# Side-chain replacements in a nanobody against an ABM domain-containing protein

The starting design is a nanobody modelled against helices, strands and a loop of an ABM domain-containing protein from Pseudomonadota.

Starting design: QVQLQESGGGLVQAGGSLRLSCKASGIIISSYDMTWYRQAPGKERELVALIYSSGSIYTVDSVKGRFTISRDNVQNTVYLEMNNLKPEDTAVYYCNADRYLLDEDYWGQGTQVTVSS

Target: MIHEIAQITIKPGMEAQFEAGVAQAKPLFLRARGCHGLNLQRSIEEPSRYTLVVAWETVEDHMVHFRESDDFQTWRKLVGDCFVAPPQVHHVNTVI

Predicted structure:
């Protein structure tokens, strides 16, 4: 099990819209091949900055299978307008 | 118009090395996640290596330690250094440029890599 870490900066004033969009997208992730969970974390110090954490069985489940799905297009439409800049995405193992 | 042009494929004996190049025009590669995929006949396309716009790198376990992705932002080119090649690495290799959740996803036409025993 690995985690997708998406670091996201939202246009000021669009935070509530973004959070609602992620909440609406949560079922799309949970039904995706290899997905085991999603949470959205909001920065305390910089309230327009978020971290989206998604648990995947493999990096390919995220980067190939989910990205090729119709649900990915729905996800993009739900939140894409909120971004100040392209999200920064990477993948991690849990070691502790 | 955006173009990704792969080169450097060919026929090589097992244990050999190749360097693939993906030259981009119409985009600045440092603003994109750049990925090498491969597809063997009768198989699904699979991810090989990825360099994020941030510069962080991911390599799949089956090629880790043998393949290295890198980029040259001045030449606007992404590379895949392939060492200790095996017959199972035989595939068409594709370069991809993508911006996460933006409507920008570009593909090259591919370069054939054939590894003989």
């Amino acid at each position: 099990m690995i985690h997708e870490i998406a670091q996201i900066t939202i246009k000021p004033g669009m935070e509530a819209q973004f959070e609602a969009g992620v909440a609406q997208a949560k079922p799309l992730f949970l039904r995706a091949r290899g997905c085991h969970g999603l949470n959205l974390q909001r920065s305390i110090e910089e309230p327009s900055r978020y971290t989206l954490v998604v648990a995947w069985e493999t990096v390919e489940d995220h980067m190939v299978h989910f990205r090729e799905s119709d649900d990915f297009q729905t996800w993009r439409k739900l939140v894409g307008d909120c971004f100040v800049a392209p999200p920064q995405v990477h993948h991690v193992n849990t070691v502790i | 118009q955006v173009q990704l042009q792969e080169s450097g494929g060919g026929l090589v004996q097992a244990g050999g090395s190749l360097r693939l190049s993906c030259k981009a025009s119409g985009i600045i590669i440092s603003s994109y996640d750049m990925t090498w995929y491969r597809q063997a006949p009768g198989k699904e396309r699979e991810l090989v290596a990825l360099i994020y716009s941030s510069g962080s790198i991911y390599t799949v376990d089956s090629v880790k330690g043998r393949f290295t992705i890198s980029r040259d932002n001045v030449q606007n080119t992404v590379y895949l250094e392939m060492n200790n090649l095996k017959p199972e690495d035989t595939a068409v290799y594709y370069c991809n440029a993508d911006r996460y959740l933006l409507d920008e996803d570009y593909w090259g036409q591919g370069t054939q890599v054939t590894v003989s025993s």

Numbering is sequential along each chain. In the binder's CDR3, Tyr100 hydrogen-bonds to target Glu4 and Trp75, while Leu101 nestles among target Phe72, Trp75, Arg76 and Phe83. Binder Asp98 and Asp103 form salt bridges with target Arg67 and Arg76, respectively. In CDR2, Tyr52 and Ser53 lie along the target strand from Gln88 to His91. All structures and binding effects here come from computation, not measurement.

## Candidate 1

With phenylalanine in place of both Asp33 and Tyr52, and methionine in place of Leu102, the nanobody is a weaker predicted binder than the starting design, the first incumbent. No reliable pose emerges. Phe52 lacks the hydroxyl that probably bonds to target His91, but the replacements' effects cannot be separated.

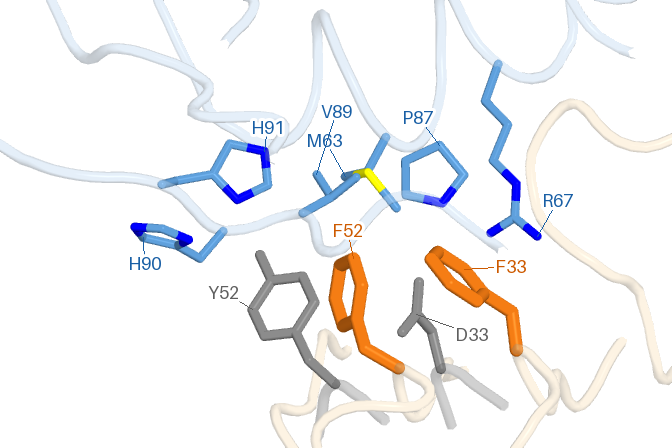
Phe52 and Phe33 (orange) over the old side chains (gray), with target Met63, Val89 and His91 (blue). Only one of the repeated predictions is pictured each time, with dashes for its possible hydrogen bonds; a bond that most other predictions lack is treated as absent in the text.

## Candidate 2

With phenylalanine in place of Tyr100, predicted affinity declines. The binder's placement becomes uncertain although only a hydroxyl is removed, suggesting that its hydrogen bonding to target Glu4 and Trp75 helps anchor CDR3.

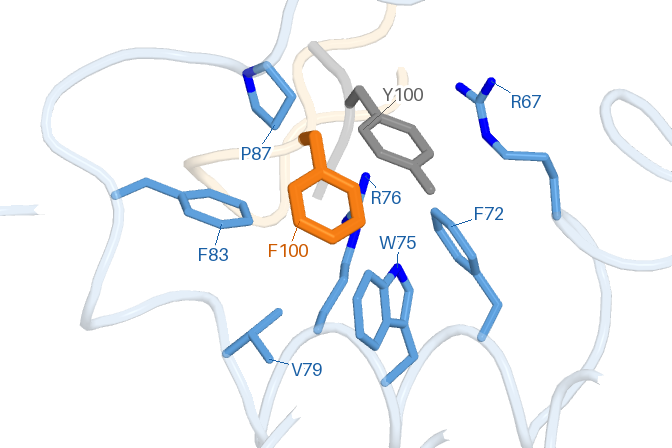
Phenylalanine replacing Tyr100, with target Phe72, Trp75 and Pro87.

## Candidate 3

Judged against the incumbent, isoleucine in place of Arg99 and phenylalanine in place of Leu101 confer diminished computed binding. Arg99 rests on target Pro86, and Leu101 occupies an aromatic pocket. A rigid ring may fit there poorly, though no dependable pose confirms this.

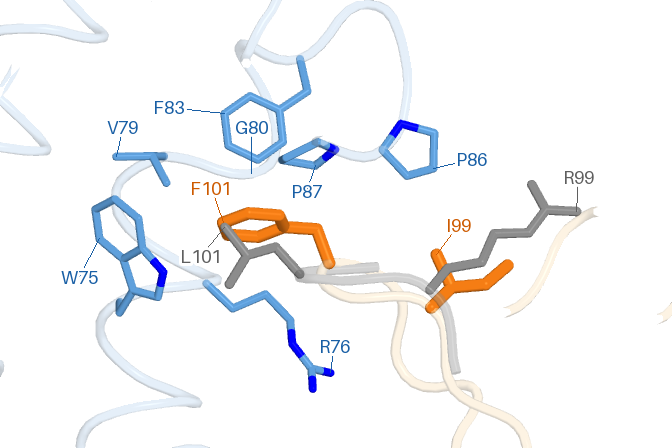
Replacements Phe101 and Ile99, with target Trp75, Phe83 and Pro86.

## Candidate 4

The predicted effect of glutamine in place of Asp33 is stronger binding. The aspartate has no stable contact, whereas glutamine grazes target Met63 and Val89. Removing a charge beside these nonpolar residues plausibly helps.

Elsewhere, binder Tyr37, Leu47 and Tyr100 gain contact with target Val64, Glu60 and Ala6, respectively, while the hydrogen bond to target Trp75 and the salt bridge to target Arg76 disappear. Gln33 is carried forward.

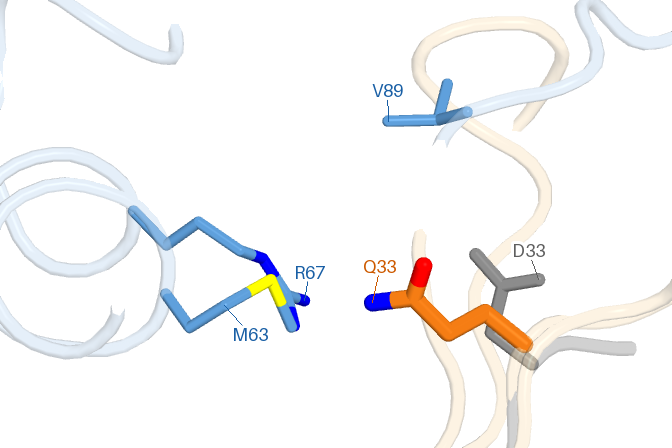
Glutamine replacing Asp33, with target Met63, Arg67 and Val89.

## Candidate 5

With threonine in place of Tyr52, leucine in place of Asp98 and arginine in place of Tyr100, the binder is expected to show a large loss in affinity. No pose is well supported. Leucine cannot keep the salt bridge to target Arg67, and arginine brings charge to a site lined by target Ala6, Pro87 and Val89.

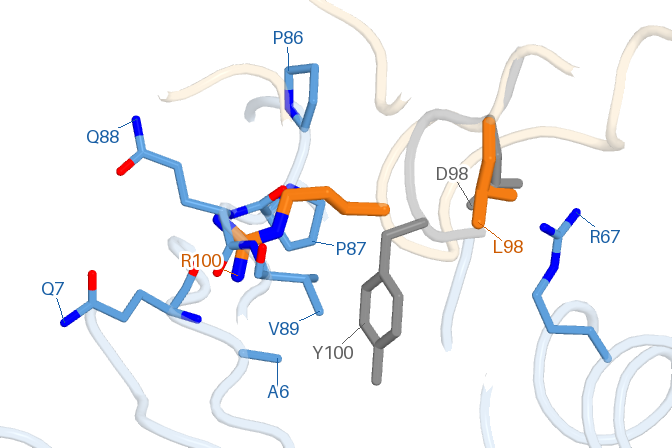
Replacements Arg100 and Leu98 laid onto the earlier design's pose, with target Ala6, Arg67 and Val89.

## Candidate 6

Phenylalanine in place of Tyr52, Tyr100 and Leu101, with valine in place of Asp105, makes a far weaker predicted binder than the incumbent. Its pose is unresolved. Losing the polar groups that engage target His91, Glu4 and Arg67 may contribute.

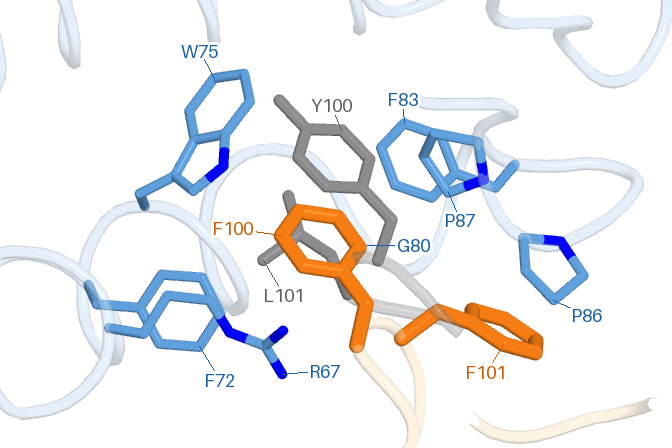
Replacements Phe100 and Phe101, with target Phe72, Trp75 and Phe83.

## Candidate 7

With leucine in place of Tyr52, lysine in place of Ile57 and methionine in place of Leu102, computed affinity falls sharply. In the incumbent, Tyr52 covers the target strand, Leu102 meets target Phe83 and Pro86, and Ile57 has no lasting contact. Without a credible new pose, the cause stays open.

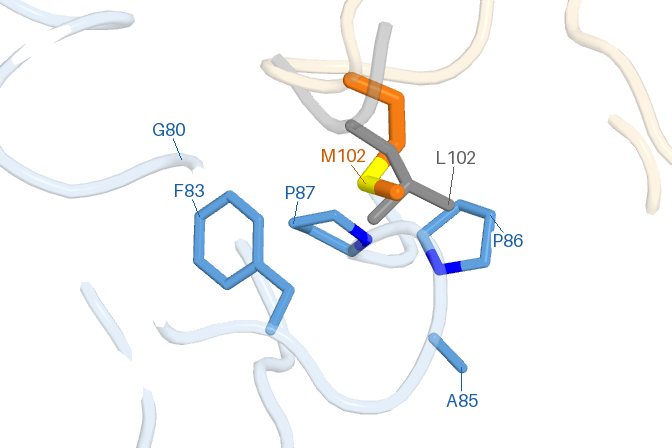
Methionine replacing Leu102, with target Phe83 and Pro86.

## Candidate 8

Against the incumbent, leucine in place of Tyr52 alone confers greatly diminished predicted binding. The binder finds no settled position. In this background it apparently depends on tyrosine's broad contact with target Val89, His90 and His91, or its hydrogen bond to the last.

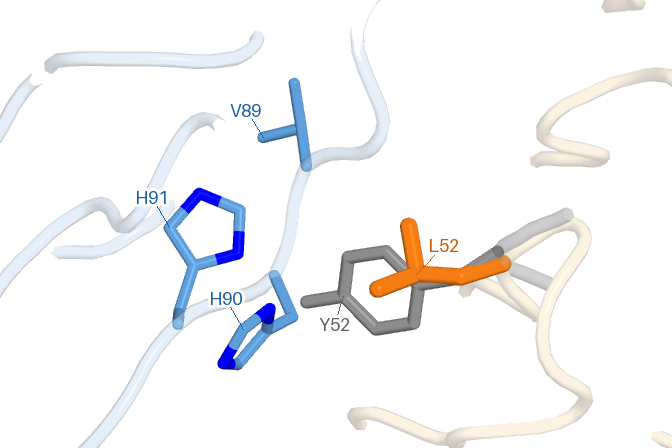
Leucine replacing Tyr52, with target Val89, His90 and His91.

## Candidate 9

The expected effect of threonine in place of Tyr58, asparagine in place of Tyr100 and phenylalanine in place of Leu101 is much weaker binding. The new contacts are uncertain, but the shorter residues probably forfeit ring packing, on target Val59 at position 58 and on target Pro87 and Val89 at position 100.

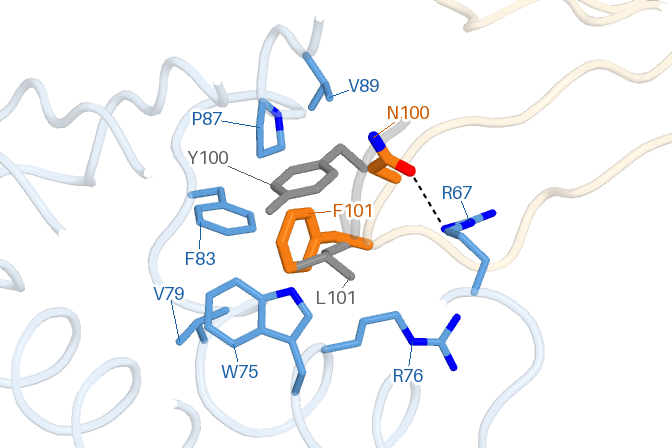
Replacements Phe101 and Asn100, with target Trp75, Phe83 and Val89.

## Candidate 10

With isoleucine in place of both Gln33 and Ser54, and glutamate in place of Asp98, the binder shows a predicted gain in affinity. Ile33 sits against target Met63, which glutamine only brushes, and Ile54 just reaches target Gln88, where serine makes no regular contact. Glu98 preserves the salt bridge to target Arg67.

Binder Tyr100 trades target Ala6 and Pro87 for Phe72 and a hydrogen bond to His62. This reseating or better nonpolar packing could explain the gain. All three replacements are kept.

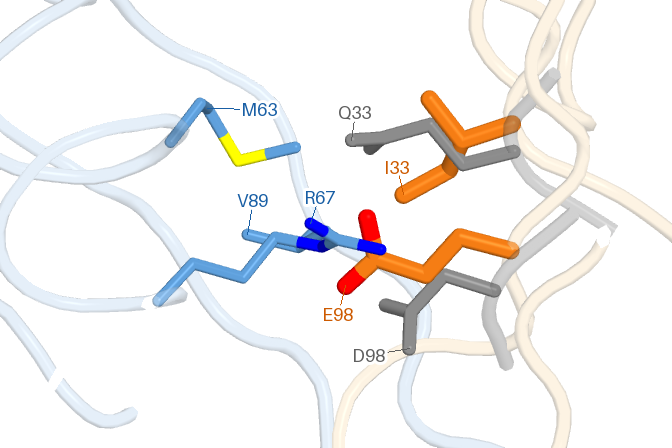
Replacements Glu98 and Ile33, with target Met63, Arg67 and Val89.

## Candidate 11

Histidine in place of Asn96 and asparagine in place of Leu101 make the incumbent a far weaker modelled binder. No clear pose remains. Asn96 only skims target Arg67, so the likelier cause is a polar amide where Leu101 lies among the target's aromatic rings.

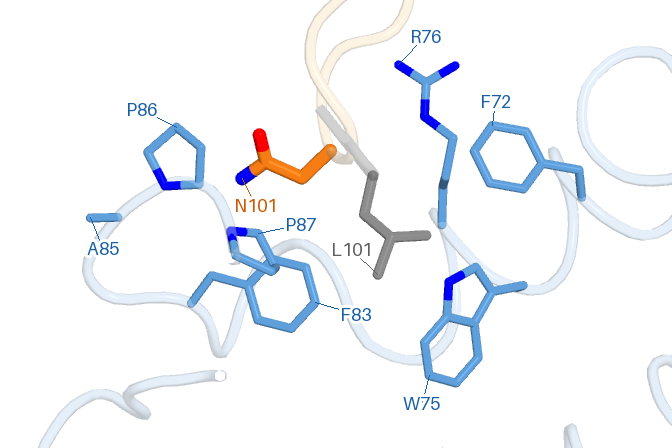
Asparagine replacing Leu101, with target Phe72, Trp75 and Phe83.

## Candidate 12

With leucine in place of Glu98, arginine in place of Tyr100 and phenylalanine in place of Leu102, predicted affinity drops steeply. The candidate cannot be placed reliably. It gives up the acid facing target Arg67 and the hydroxyl bonding to target Glu4 and His62, and adds bulk beside target Pro86.

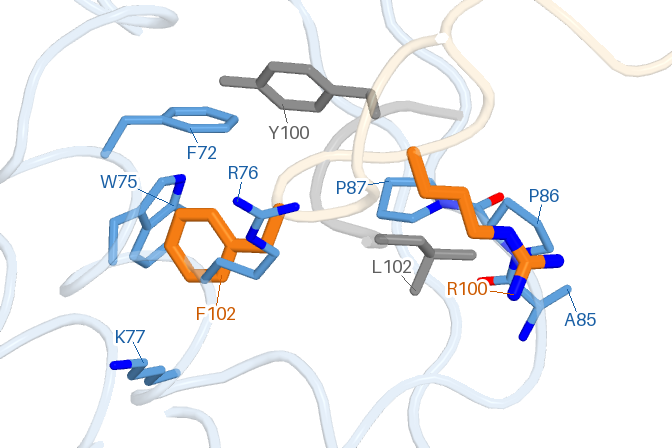
Replacements Arg100 and Phe102 laid onto the earlier design's pose, with target Phe72, Trp75 and Pro86.

## Candidate 13

Judged against the incumbent, valine in place of Ile29, leucine in place of Tyr52, threonine in place of Ser53 and methionine in place of Leu102 confer improved predicted binding. Leu52 keeps target Val89 but releases His90 and His91. Thr53 retains the hydrogen bond to target Gln88, Met102 stays on target Pro86, and position 29 remains without a stable partner.

Binder Ile54 now meets target His90 and binder Tyr58 meets target Glu60, although binder Asp105 loses its salt bridge. Ile54, absent from candidates 7 and 8, may make leucine acceptable by taking over part of tyrosine's footprint. All four replacements are carried forward.

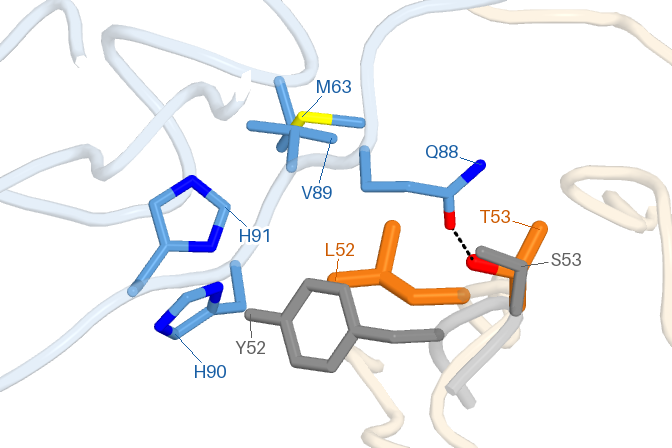
Replacements Leu52 and Thr53, with target Gln88, Val89 and His90.

## Candidate 14

The computed effect of tryptophan in place of Leu50, histidine in place of Tyr58, serine in place of Glu98 and methionine in place of Arg99 is weaker binding. Trp50 extends contact from target Met63 to Val64, and Met99 stays on target Pro86. However, His58 loses target Glu60 and scarcely reaches Val59, and Ser98 cannot form the salt bridge to target Arg67. These losses seem to outweigh the added packing.

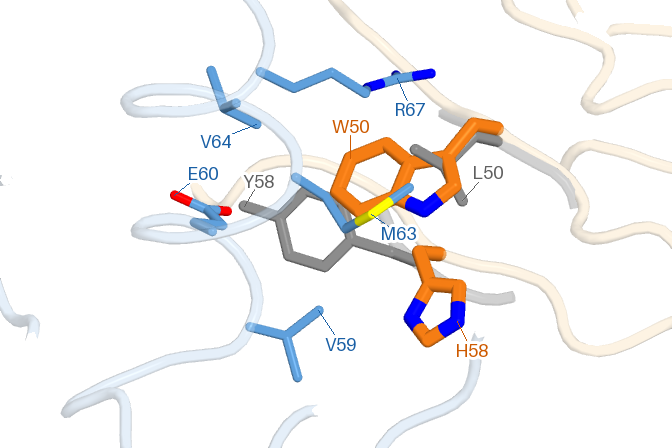
Replacements Trp50 and His58, with target Val59, Glu60, Met63 and Val64.

## Candidate 15

With threonine in place of Ile28 and leucine in place of Thr35, the binder is expected to gain affinity over the incumbent. Neither residue at 28 engages the target consistently, both at 35 lightly touch target Arg67, and binder Leu47 loses target Val64. The contacts do not explain the gain. Both replacements are kept.

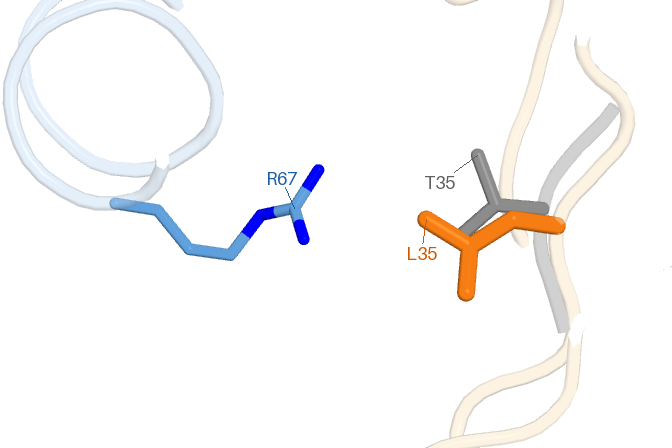
Leucine replacing Thr35, with target Arg67.

## Candidate 16

Tyrosine in place of Leu35, isoleucine in place of Leu52, alanine in place of Arg99 and serine in place of Leu101 yield a much weaker predicted binder. Its orientation is undetermined. Serine would leave the aromatic pocket underfilled and alanine offers target Pro86 less surface, though the other replacements may also matter.

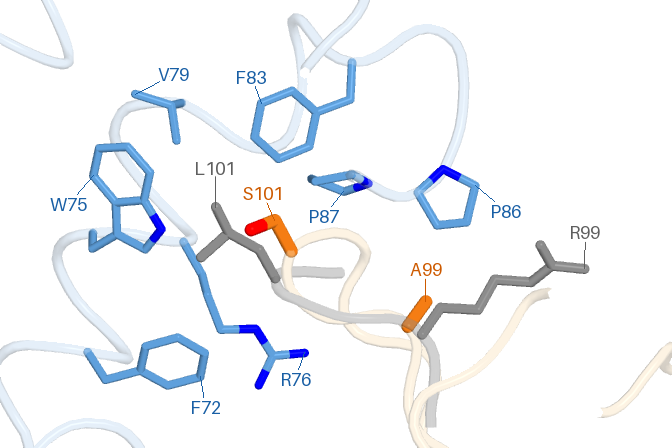
Replacements Ser101 and Ala99, with target Trp75, Phe83 and Pro86.

## Candidate 17

With phenylalanine in place of Ile33, leucine in place of Thr53 and isoleucine in place of Leu101, modelled affinity declines severely. No trustworthy pose results. Ile33 has no persistent contact by this stage, but Leu53 lacks a hydroxyl for target Gln88, and isoleucine's branching near the backbone may not suit the aromatic pocket.

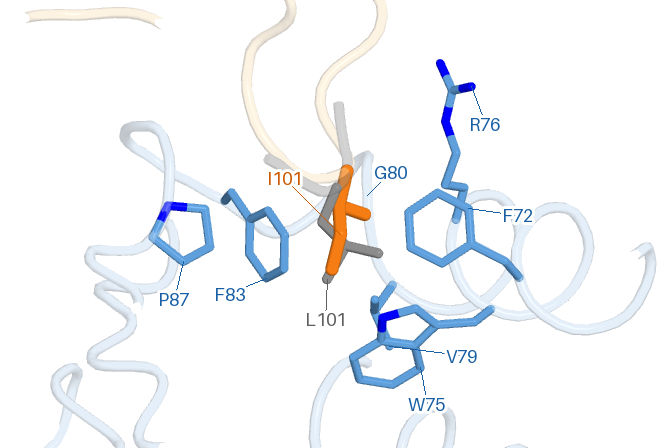
Isoleucine replacing Leu101, with target Phe72, Trp75 and Phe83.

## Candidate 18

Against the incumbent, asparagine in place of both Ile33 and Thr53, methionine in place of Ile54 and isoleucine in place of Tyr100 confer far poorer predicted binding. The pose is again uncertain. Ile100's side chain cannot hydrogen-bond to target Glu4 or His62, and the CDR2 changes may disturb contact with target Gln88 and His90.

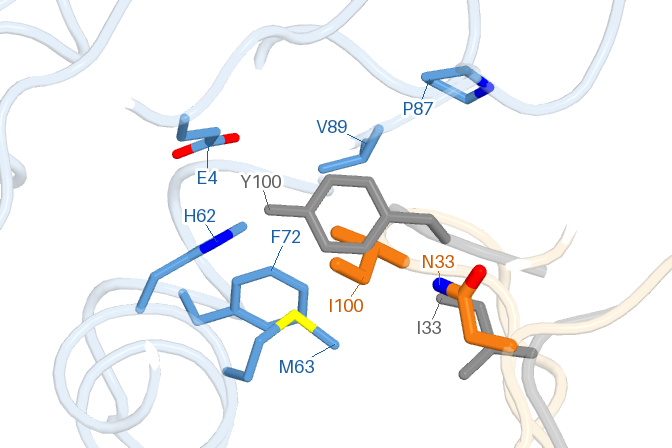
Replacements Ile100 and Asn33, with target Glu4, His62 and Met63.

## Candidate 19

The predicted effect of phenylalanine in place of Leu52 and serine in place of Thr53 is much weaker binding. Yet Phe52 reaches target Met63 and His91 as well as Val89, and Ser53 still bonds to target Gln88. The contacts leave this loss unexplained.

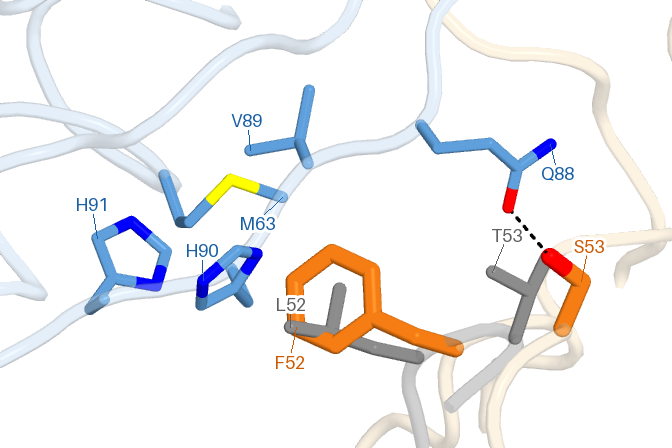
Replacements Phe52 and Ser53, with target Met63, Gln88, Val89 and His91.

## The final design

Candidate 15 is the best overall, with far better predicted binding than the start and a confidently modelled interface. It carries Thr28, Val29, Ile33, Leu35, Leu52, Thr53, Ile54, Glu98 and Met102.

Final sequence: QVQLQESGGGLVQAGGSLRLSCKASGITVSSYIMLWYRQAPGKERELVALILTIGSIYTVDSVKGRFTISRDNVQNTVYLEMNNLKPEDTAVYYCNAERYLMDEDYWGQGTQVTVSS

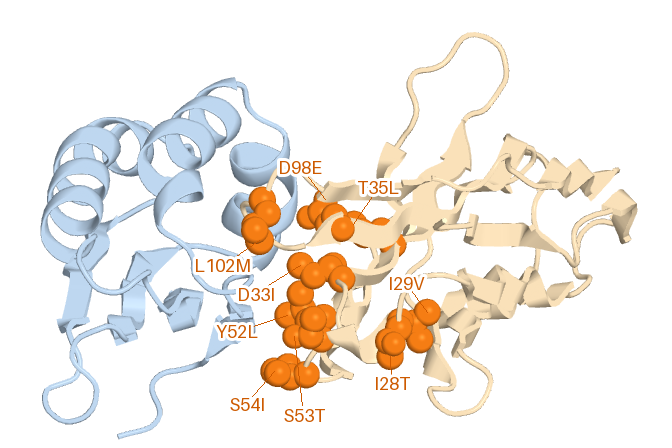
The final complex, target pale blue and binder pale orange, with changed side chains as orange spheres.

## What this target wants from a binder

The predictions favor a CDR3 anchored by Tyr100, whose hydroxyl bonds to target Glu4 and His62, and Leu101, seated among target Phe72, Trp75 and Phe83. Every candidate altering either fares worse, though only Tyr100 is tested alone. Around them, the favored design has acids at 98 and 103 for target Arg67 and Arg76, and long side chains at 99 and 102 against target Pro86.

In CDR2, the predictions favor a small hydroxyl residue at 53 for target Gln88, tyrosine at 58 for target Val59 and Glu60, and coverage of target Val89 and His90 by Tyr52 or by Leu52 with Ile54. Near target Met63, glutamine or isoleucine at binder position 33 appears preferable to aspartate.

They argue against removing Tyr100's hydroxyl, placing polar or aromatic residues at 101, neutralizing position 98, and shrinking Tyr52 without other support along the target strand.